Biochemist: How does an antibody grip a helical surface where greasy side chains lie among amides and charges of both signs? The target is a putative Fis-like DNA-binding protein from Betaproteobacteria.

Target: MMKQYFKDLDGEKPCDIYDMVVNCVEKPLLEVVMFHAQGNQTRAAELLGINRNTLRKKLQEHGIE

Starting Fv: VH: EVQLVQSGAEVKKPGASVKVSCKASGYISGLDVLHWVRQAPGQGLEWIGGILPSSSFSVYRRKFQGRVTMTADTSTSTVYMELSSLRSEDTAVYYCARLKRSPSETVWGQGTLVTVSS VL: DVQVTQSPSSLSASVGDRVTITCRSSQSVQSSNGNNYLSWYLHKPGKAPQLLIYEASNRASGVPDRFSGSGSGTDFTLTISSLQPEDFATYYCMQTFRSPYTFGQGTKVEIK

Structure prediction before any mutation:
């Protein structure tokens, strides 16, 4: 998943604004939650309301794992 | 069993910087937050901040913000704390630690004495 | 910030004495699950801090059963039921519920 987002959406290549915004918010959320959970993925997944496998995938997508 | 091994003692002059290393021997995940805590002579323990090594995401105590930088090299299982603009009151023993809820996962380094003197 | 205040700051005791140290936080350090993010450490000069009690009341592995912790929310107690020669040290409580993580000021336990 690309983390880089276009800075000017008008006059450039079409982009998916929804995915761009979600990716911008998701990485810092994951970092804060993993810091709070002291690296415990099961605890972090519980805090986020997602299963551990989904959390693992998201951590990989954002280069955190 | 994980051990945290820190770099050796340092003597610095006021205004200089110091960079202390903390190397994990044994398995440590890049998701394991590593913390830095110090104790100045005659004082209690003081939390400085922590780092999530895999992304270098860091949280610093406000009084150190702007003077402290924490970095990580996950390929060598090492984290670093750099403290700049040193003052005499920064003379302390600096510890790195993995602070977990479980005692089997909580580990402290041996400490690094940093002396700041004119 | 969560402030953590220990009492007393120091005490003198003899081997065999019962020792009680209190720790009070300015805000609850208890999660919605009921877990208390409060630990107790023993610290001797020249040594790394040693974890004694985690989650307010659980004894760390290898810690003698004369050490016990109790309390919840904002008020916590460390008890040493029968003080031994190796127990003369400084004791700290620490909260890890919210950043910045904070220690109590310490309680120095000295030989009478």
């Amino acid at each position: 998943m690309m983390k880089q987002y276009f800075k000017d959406l008008d006059g450039e290549k079409p982009c998916d604004i929804y995915d761009m915004v979600v990716n911008c918010v998701e990485k810092p959320l994951l970092e804060v939650v993993m810091f709070h959970a002291q690296g415990n993925q099961t605890r972090a997944a519980e805090l986020l309301g997602i299963n551990r496998n989904t959390l693992r995938k998201k951590l990989q997508e954002h280069g955190i794992e | 069993e994980v051990q945290l091994v820190q770099s050796g003692a340092e003597v610095k002059k006021p205004g200089a910087s110091v960079k202390v290393s903390c190397k994990a021997s044994g398995y440590i995940s890049g998701l394991d937050v590593l913390h830095w805590v110090r104790q100045a002579p005659g004082q209690g323990l003081e939390w400085i901040g922590g780092i999530l090594p895999s992304s270098s995401f860091s949280v610093y105590r406000r009084k150190f913000q702007g003077r402290v930088t924490m970095t990580a090299d996950t390929s060598t299982s090492t984290v670093y704390m750099e403290l700049s603009s040193l003052r005499s009151e920064d003379t302390a023993v600096y510890y790195c630690a993995r602070l977990k809820r479980s005692p089997s996962e909580t580990v402290w380094g041996q400490g690094t004495l940093v002396t700041v003197s004119s | 910030d969560v402030q953590v205040t220990q009492s007393p700051s120091s005490l003198s005791a003899s081997v065999g004495d019962r020792v009680t140290i209190t720790c009070r936080s300015s805000q609850s350090v208890q999660s919605s699950n009921g877990n208390n993010y409060l630990s107790w450490y023993l610290h001797k000069p020249g040594k790394a801090p040693q974890l004694l009690i985690y989650e307010a009341s659980n004894r760390a592995s290898g810690v003698p059963d004369r050490f016990s912790g109790s309390g919840s929310g904002t008020d916590f107690t460390l008890t040493i039921s029968s003080l031994q020669p190796e127990d003369f040290a400084t004791y700290y409580c620490m909260q890890t519920f919210r950043s910045p993580y904070t220690f109590g000021q310490g309680t120095k336990v000295e030989i009478k």

Structural biologist: It must cover the nonpolar patches without leaving buried polar groups unpaired. Every structure, gain, loss and tie here is a computed estimate, not a measurement. Antibody residues are marked HC or LC, for heavy or light chain, and numbered sequentially along each; unmarked residues are the target's.

Biochemist: What does the first step, HC His35→Asn with HC Phe57→Trp, do?

Structural biologist: It is predicted to be deleterious. HC His35 lies against Phe35 and hydrogen-bonds to Gln38, while HC Phe57 covers Glu31, Val32 and Phe35. The variant cannot be placed reliably, but a shorter amide or a bulkier ring may fit this patch poorly.

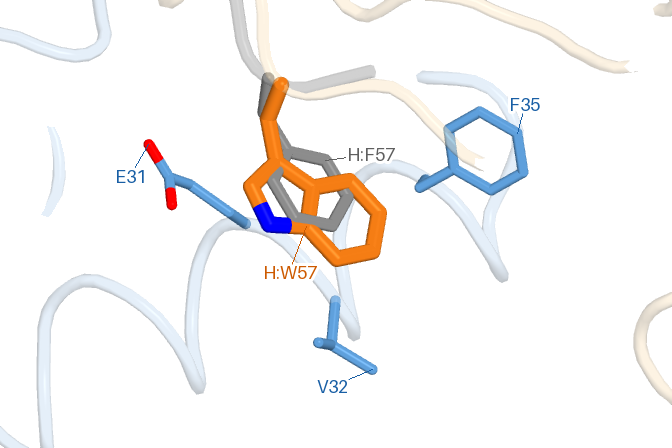
HC Phe57→Trp beside Glu31, Val32 and Phe35, with the old side chain gray, the new one orange and target residues blue. Dashes in these pictures mark polar contacts in a single prediction; the text counts only contacts that most of the models share.

Biochemist: And HC Ser55→Thr with HC Arg101→Asn?

Structural biologist: The calculation favors this pair, making it the best design so far. HC Thr55 keeps serine's hydrogen bond to Glu31 and, with its extra methyl, nestles against Glu31 and Ile64. HC Asn101 removes a positive charge near Arg43, plausibly easing repulsion. Either could contribute, although HC Lys100 loses its bond to the Gln38 backbone.

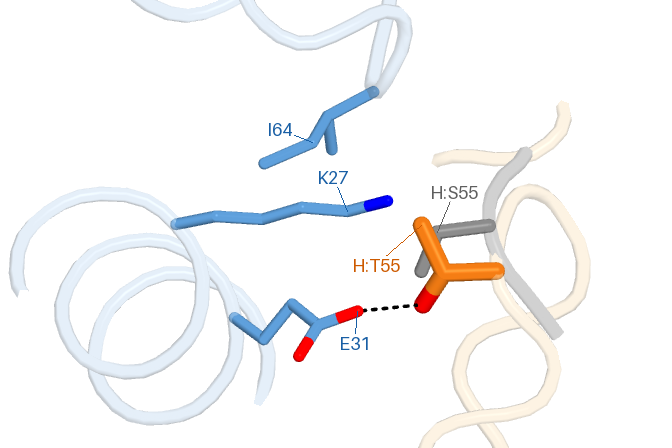
HC Ser55→Thr with Lys27, Glu31 and Ile64.

Biochemist: Building on that, what about HC His35→Phe and LC Tyr37→Phe?

Structural biologist: They are strongly disfavored by the calculation, and no trustworthy complex emerges. LC Tyr37 only grazes Arg43 beforehand, so I suspect the HC mutation: phenylalanine cannot supply histidine's hydrogen bond to Gln38.

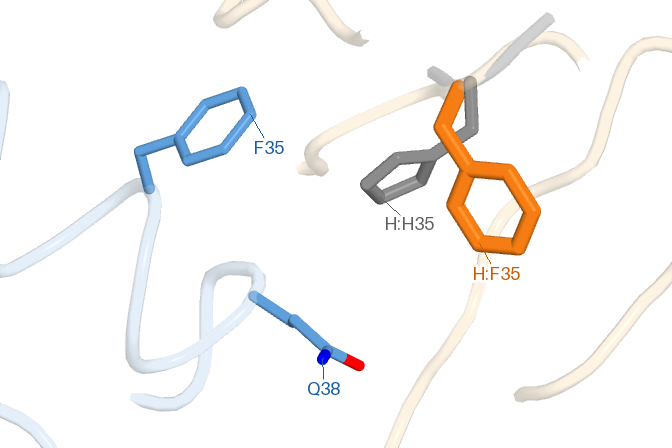
HC His35→Phe with Phe35 and Gln38.

Biochemist: What about HC His35→Gln with HC Val59→Tyr?

Structural biologist: That variant is predicted to bind more weakly. HC Tyr59 still meets Phe35, but HC Gln35 leaves that ring and hardly reaches Gln38. LC Thr96 and the LC Phe97 backbone gain hydrogen bonds to Gln38 and Arg43, respectively, while HC Ser54, HC Thr55 and LC Tyr101 lose theirs, suggesting a shifted interface.

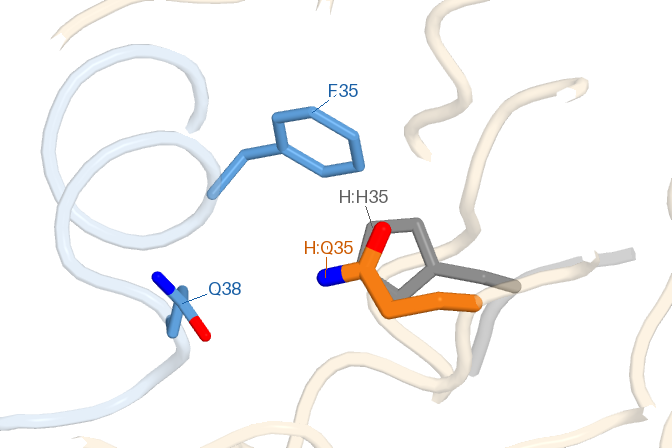
HC His35→Gln with Phe35 and Gln38.

Biochemist: How do HC Val33→Ile and HC Ser54→Gly fare?

Structural biologist: They are expected to hurt badly. HC Val33 rests on Phe35 and Gln38, and HC Ser54 hydrogen-bonds to the Ile64 backbone. Isoleucine might crowd its neighbors, or glycine loosen the loop, but the new arrangement is uncertain.

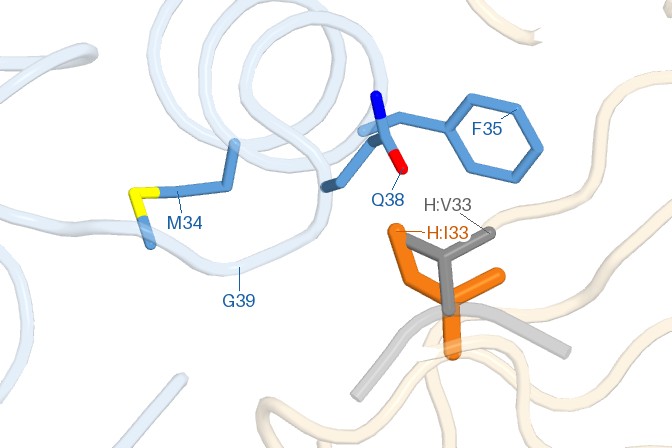
HC Val33→Ile with Met34, Phe35, Gln38 and Gly39.

Biochemist: And HC Leu31→Val with LC Tyr101→His?

Structural biologist: These are predicted to destabilize the complex. HC Val31 retains leucine's contacts with Met34, Ile64 and Glu65. LC His101 touches Gln38 without tyrosine's hydrogen bond, perhaps because it is too short.

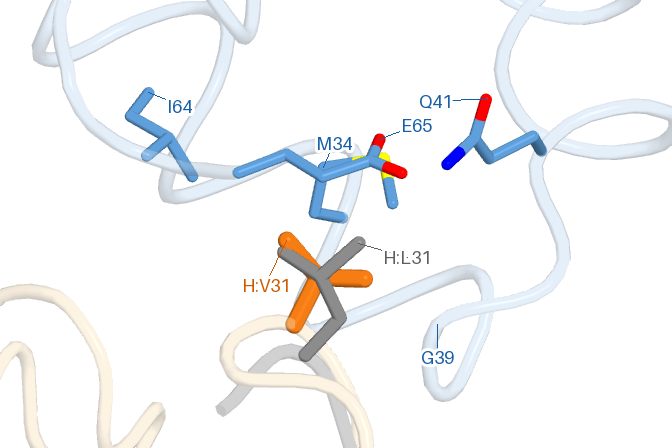
HC Leu31→Val with Met34, Ile64 and Glu65.

Biochemist: What comes of HC Ser54→Ala with LC Asn33→Ser?

Structural biologist: The step is predicted to be neutral, so neither is kept. HC Ala54 trades the hydrogen bond to Ile64 for packing, and LC Ser33 gives up asparagine's bond to Glu46, merely brushing Arg43. Neither bond seems essential.

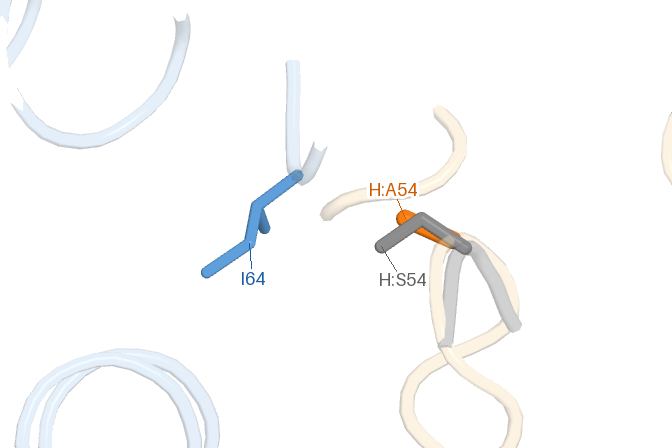
HC Ser54→Ala beside Ile64.

Biochemist: Suppose HC Ser54→Ala comes with HC Pro53→Leu instead?

Structural biologist: Again the calculation has no real preference, and the best design so far stands. HC Ala54 leans on Ile64, while neither residue at HC 53 steadily engages the target. New contacts, HC Leu31 with target Leu59 and HC Leu52 with Met34, bring no evident net gain.

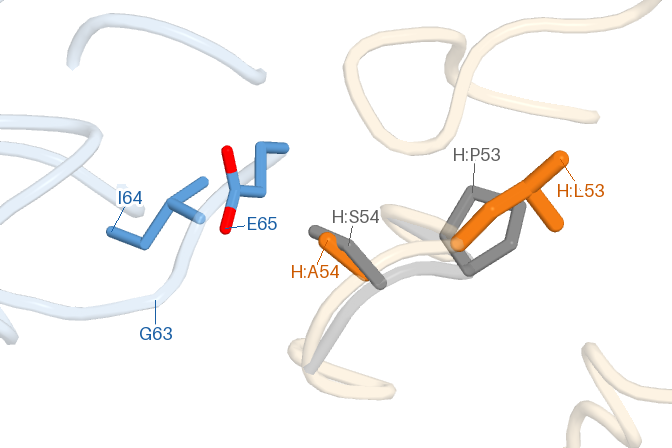
HC Ser54→Ala and HC Pro53→Leu with Gly63, Ile64 and Glu65.

Biochemist: What about HC Val59→Leu with LC Gly34→Leu?

Structural biologist: They are expected to help, and both carry forward. HC Leu59 sits against Phe35 as valine does, perhaps covering it more fully. LC 34 has no persistent target contact before or after, so the contacts leave the gain unexplained.

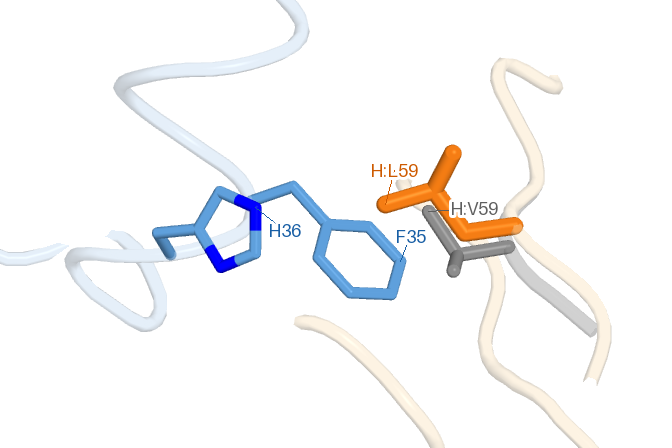
HC Val59→Leu with Phe35 and His36.

Biochemist: And HC Val33→Tyr with HC Thr55→Phe?

Structural biologist: That pair is predicted to be highly deleterious, with no dependable binding geometry. The rings may be too large for HC Val33's place beside Phe35 and Gln38, or HC Thr55's between Glu31 and Ile64. Phenylalanine also lacks a hydroxyl for Glu31.

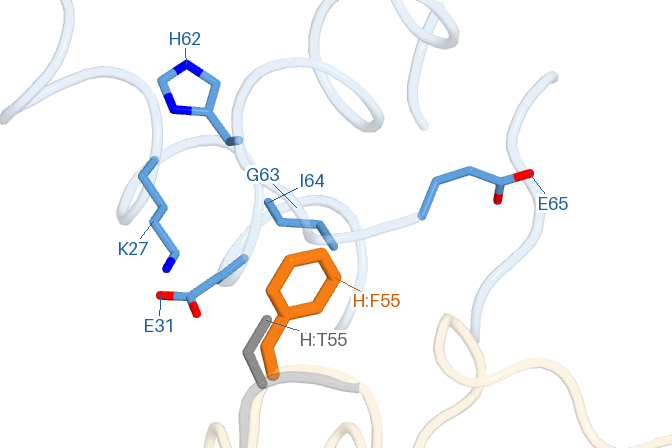
HC Thr55→Phe, overlaid on the earlier design's pose, with Glu31 and Ile64.

Biochemist: How about HC Thr55→Ala with LC Tyr101→His?

Structural biologist: Binding is predicted to be much weaker. The variant's placement is unclear, but the mutations remove hydroxyls from HC Thr55, which bonds to Glu31, and LC Tyr101, which now bonds to both His36 and Gln38.

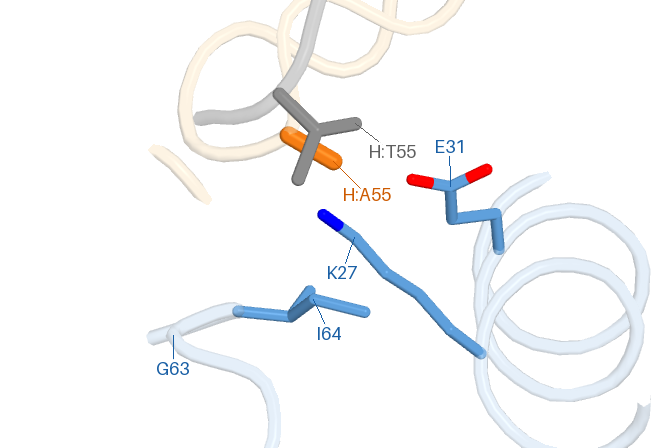
HC Thr55→Ala with Lys27, Glu31, Gly63 and Ile64.

Biochemist: What do HC Thr55→Ser and HC Asn101→Glu do?

Structural biologist: They are expected to make little difference and are not retained. HC Ser55 keeps the Glu31 bond but loses Ile64, while HC Glu101 forms a salt bridge with Arg43. The effects might cancel, or both be small.

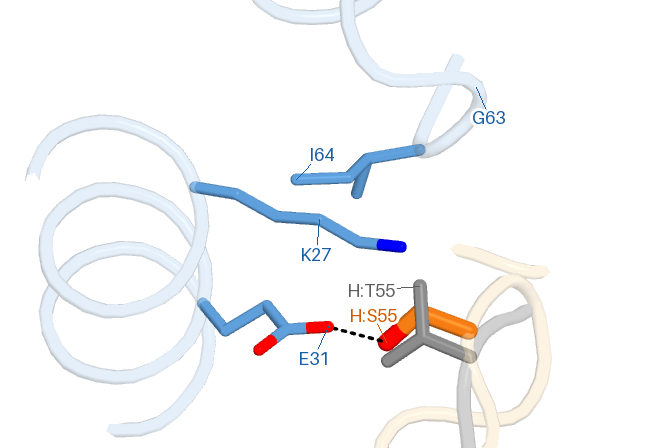
HC Thr55→Ser with Lys27, Glu31, Gly63 and Ile64.

Biochemist: And HC Leu52→Lys with LC Tyr37→Gln?

Structural biologist: The calculation strongly disfavors them and settles on no clear structure. Beforehand, HC Leu52 lies against Glu31, and LC Tyr37 touches and hydrogen-bonds to Arg43. Burying lysine may cost more than the nearby acid repays, and glutamine may not replace tyrosine's reach.

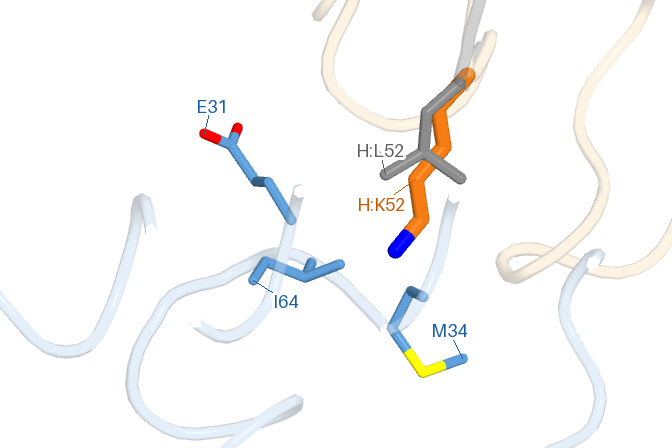
HC Leu52→Lys, overlaid on the earlier design's pose, with Glu31, Met34 and Ile64.

Biochemist: What about HC Gly50→Leu with HC Thr55→Tyr?

Structural biologist: These are predicted to destabilize the complex greatly. HC Gly50 just skims Phe35 and may leave no room for leucine, while tyrosine may overfill the space by Glu31 and Ile64. Without a credible model, crowding remains an inference.

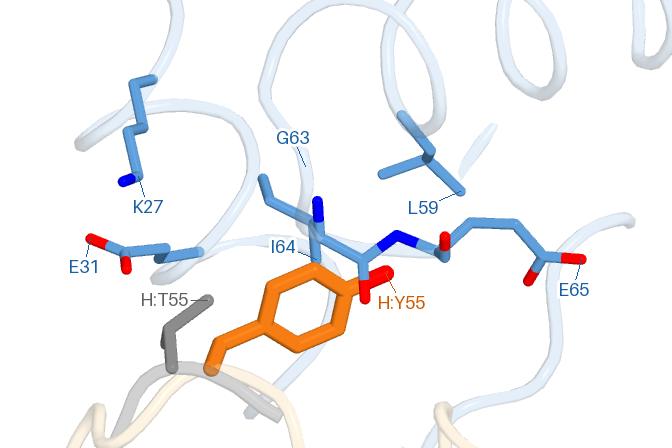
HC Thr55→Tyr, overlaid on the earlier design's pose, with Glu31 and Ile64.

Biochemist: How do HC Lys100→Pro and LC Asn33→Ser fare?

Structural biologist: The variant is predicted to bind more tightly and becomes the best design so far. HC Lys100's bond to the Gln38 backbone, present again beforehand, disappears, as does LC Tyr37's to Arg43. However, the HC Asn101 backbone now bonds to Asn40, and HC Pro103 settles onto Gly39 and Asn40. LC 33 only grazes Glu46 either way. The new proline may shape the loop favorably, though its effect is not isolated.

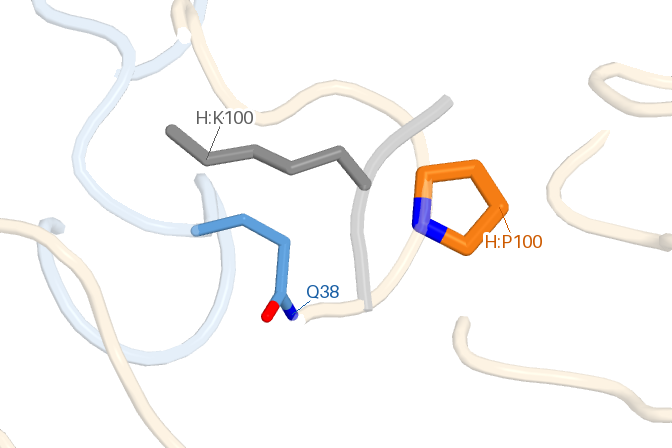
HC Lys100→Pro beside Gln38.

Biochemist: And HC Asn101→Asp with LC Tyr101→Glu?

Structural biologist: They are expected to hurt severely. HC Asp101 loses the Asn40 bond, and LC Glu101 still bonds to Gln38 but abandons Phe35 and His36. LC Glu55's salt bridge to Arg43 also goes. New contacts, LC Ser33 with Glu46 and LC Tyr37 with Arg43, apparently cannot compensate.

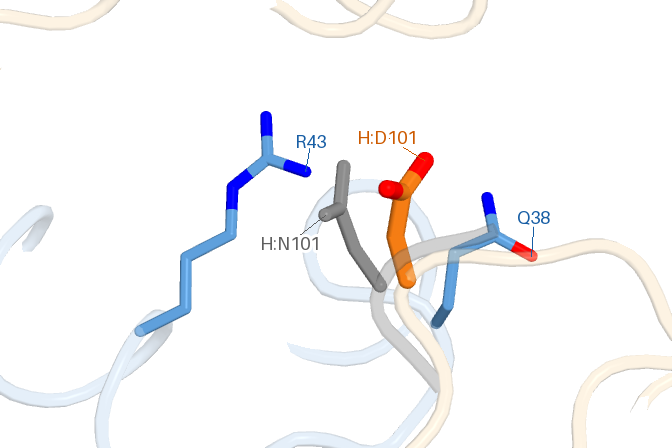
HC Asn101→Asp with Gln38 and Arg43.

Biochemist: Which design comes out best overall?

Structural biologist: The one combining HC Ser55→Thr, HC Val59→Leu, HC Lys100→Pro, HC Arg101→Asn, LC Asn33→Ser and LC Gly34→Leu. The calculation strongly favors it over the start and models its interface confidently.

Final Fv: VH: EVQLVQSGAEVKKPGASVKVSCKASGYISGLDVLHWVRQAPGQGLEWIGGILPSTSFSLYRRKFQGRVTMTADTSTSTVYMELSSLRSEDTAVYYCARLPNSPSETVWGQGTLVTVSS VL: DVQVTQSPSSLSASVGDRVTITCRSSQSVQSSSLNNYLSWYLHKPGKAPQLLIYEASNRASGVPDRFSGSGSGTDFTLTISSLQPEDFATYYCMQTFRSPYTFGQGTKVEIK

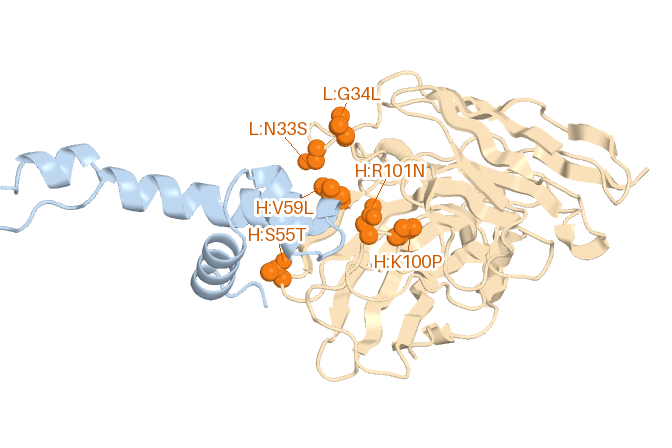
The whole final complex, with the target pale blue, the antibody pale orange and side chains that differ from the start as orange spheres.

Biochemist: So what does this target want from a binder?

Structural biologist: The predictions favor a nonpolar cradle for Phe35, built from HC Val33, HC Trp47, HC Phe57 and HC Leu59, with HC Leu31 covering Met34 and Ile64. HC His35 and LC Tyr101 offer rings that both touch Phe35 and hydrogen-bond to Gln38. Glu31 suits a small hydroxyl side chain at HC 55, alongside HC Leu52. Arg43 pairs with LC Glu55 and LC Asn35, and the loop containing HC Pro100 lies against Gly39 and Asn40.

Since mutations come in pairs, individual preferences are tentative. Still, the predictions argue against extra bulk at HC 33, HC 50 or HC 57, aromatic rings at HC 55, positive charge at HC 52 or HC 101, and replacing HC His35 or LC Tyr101.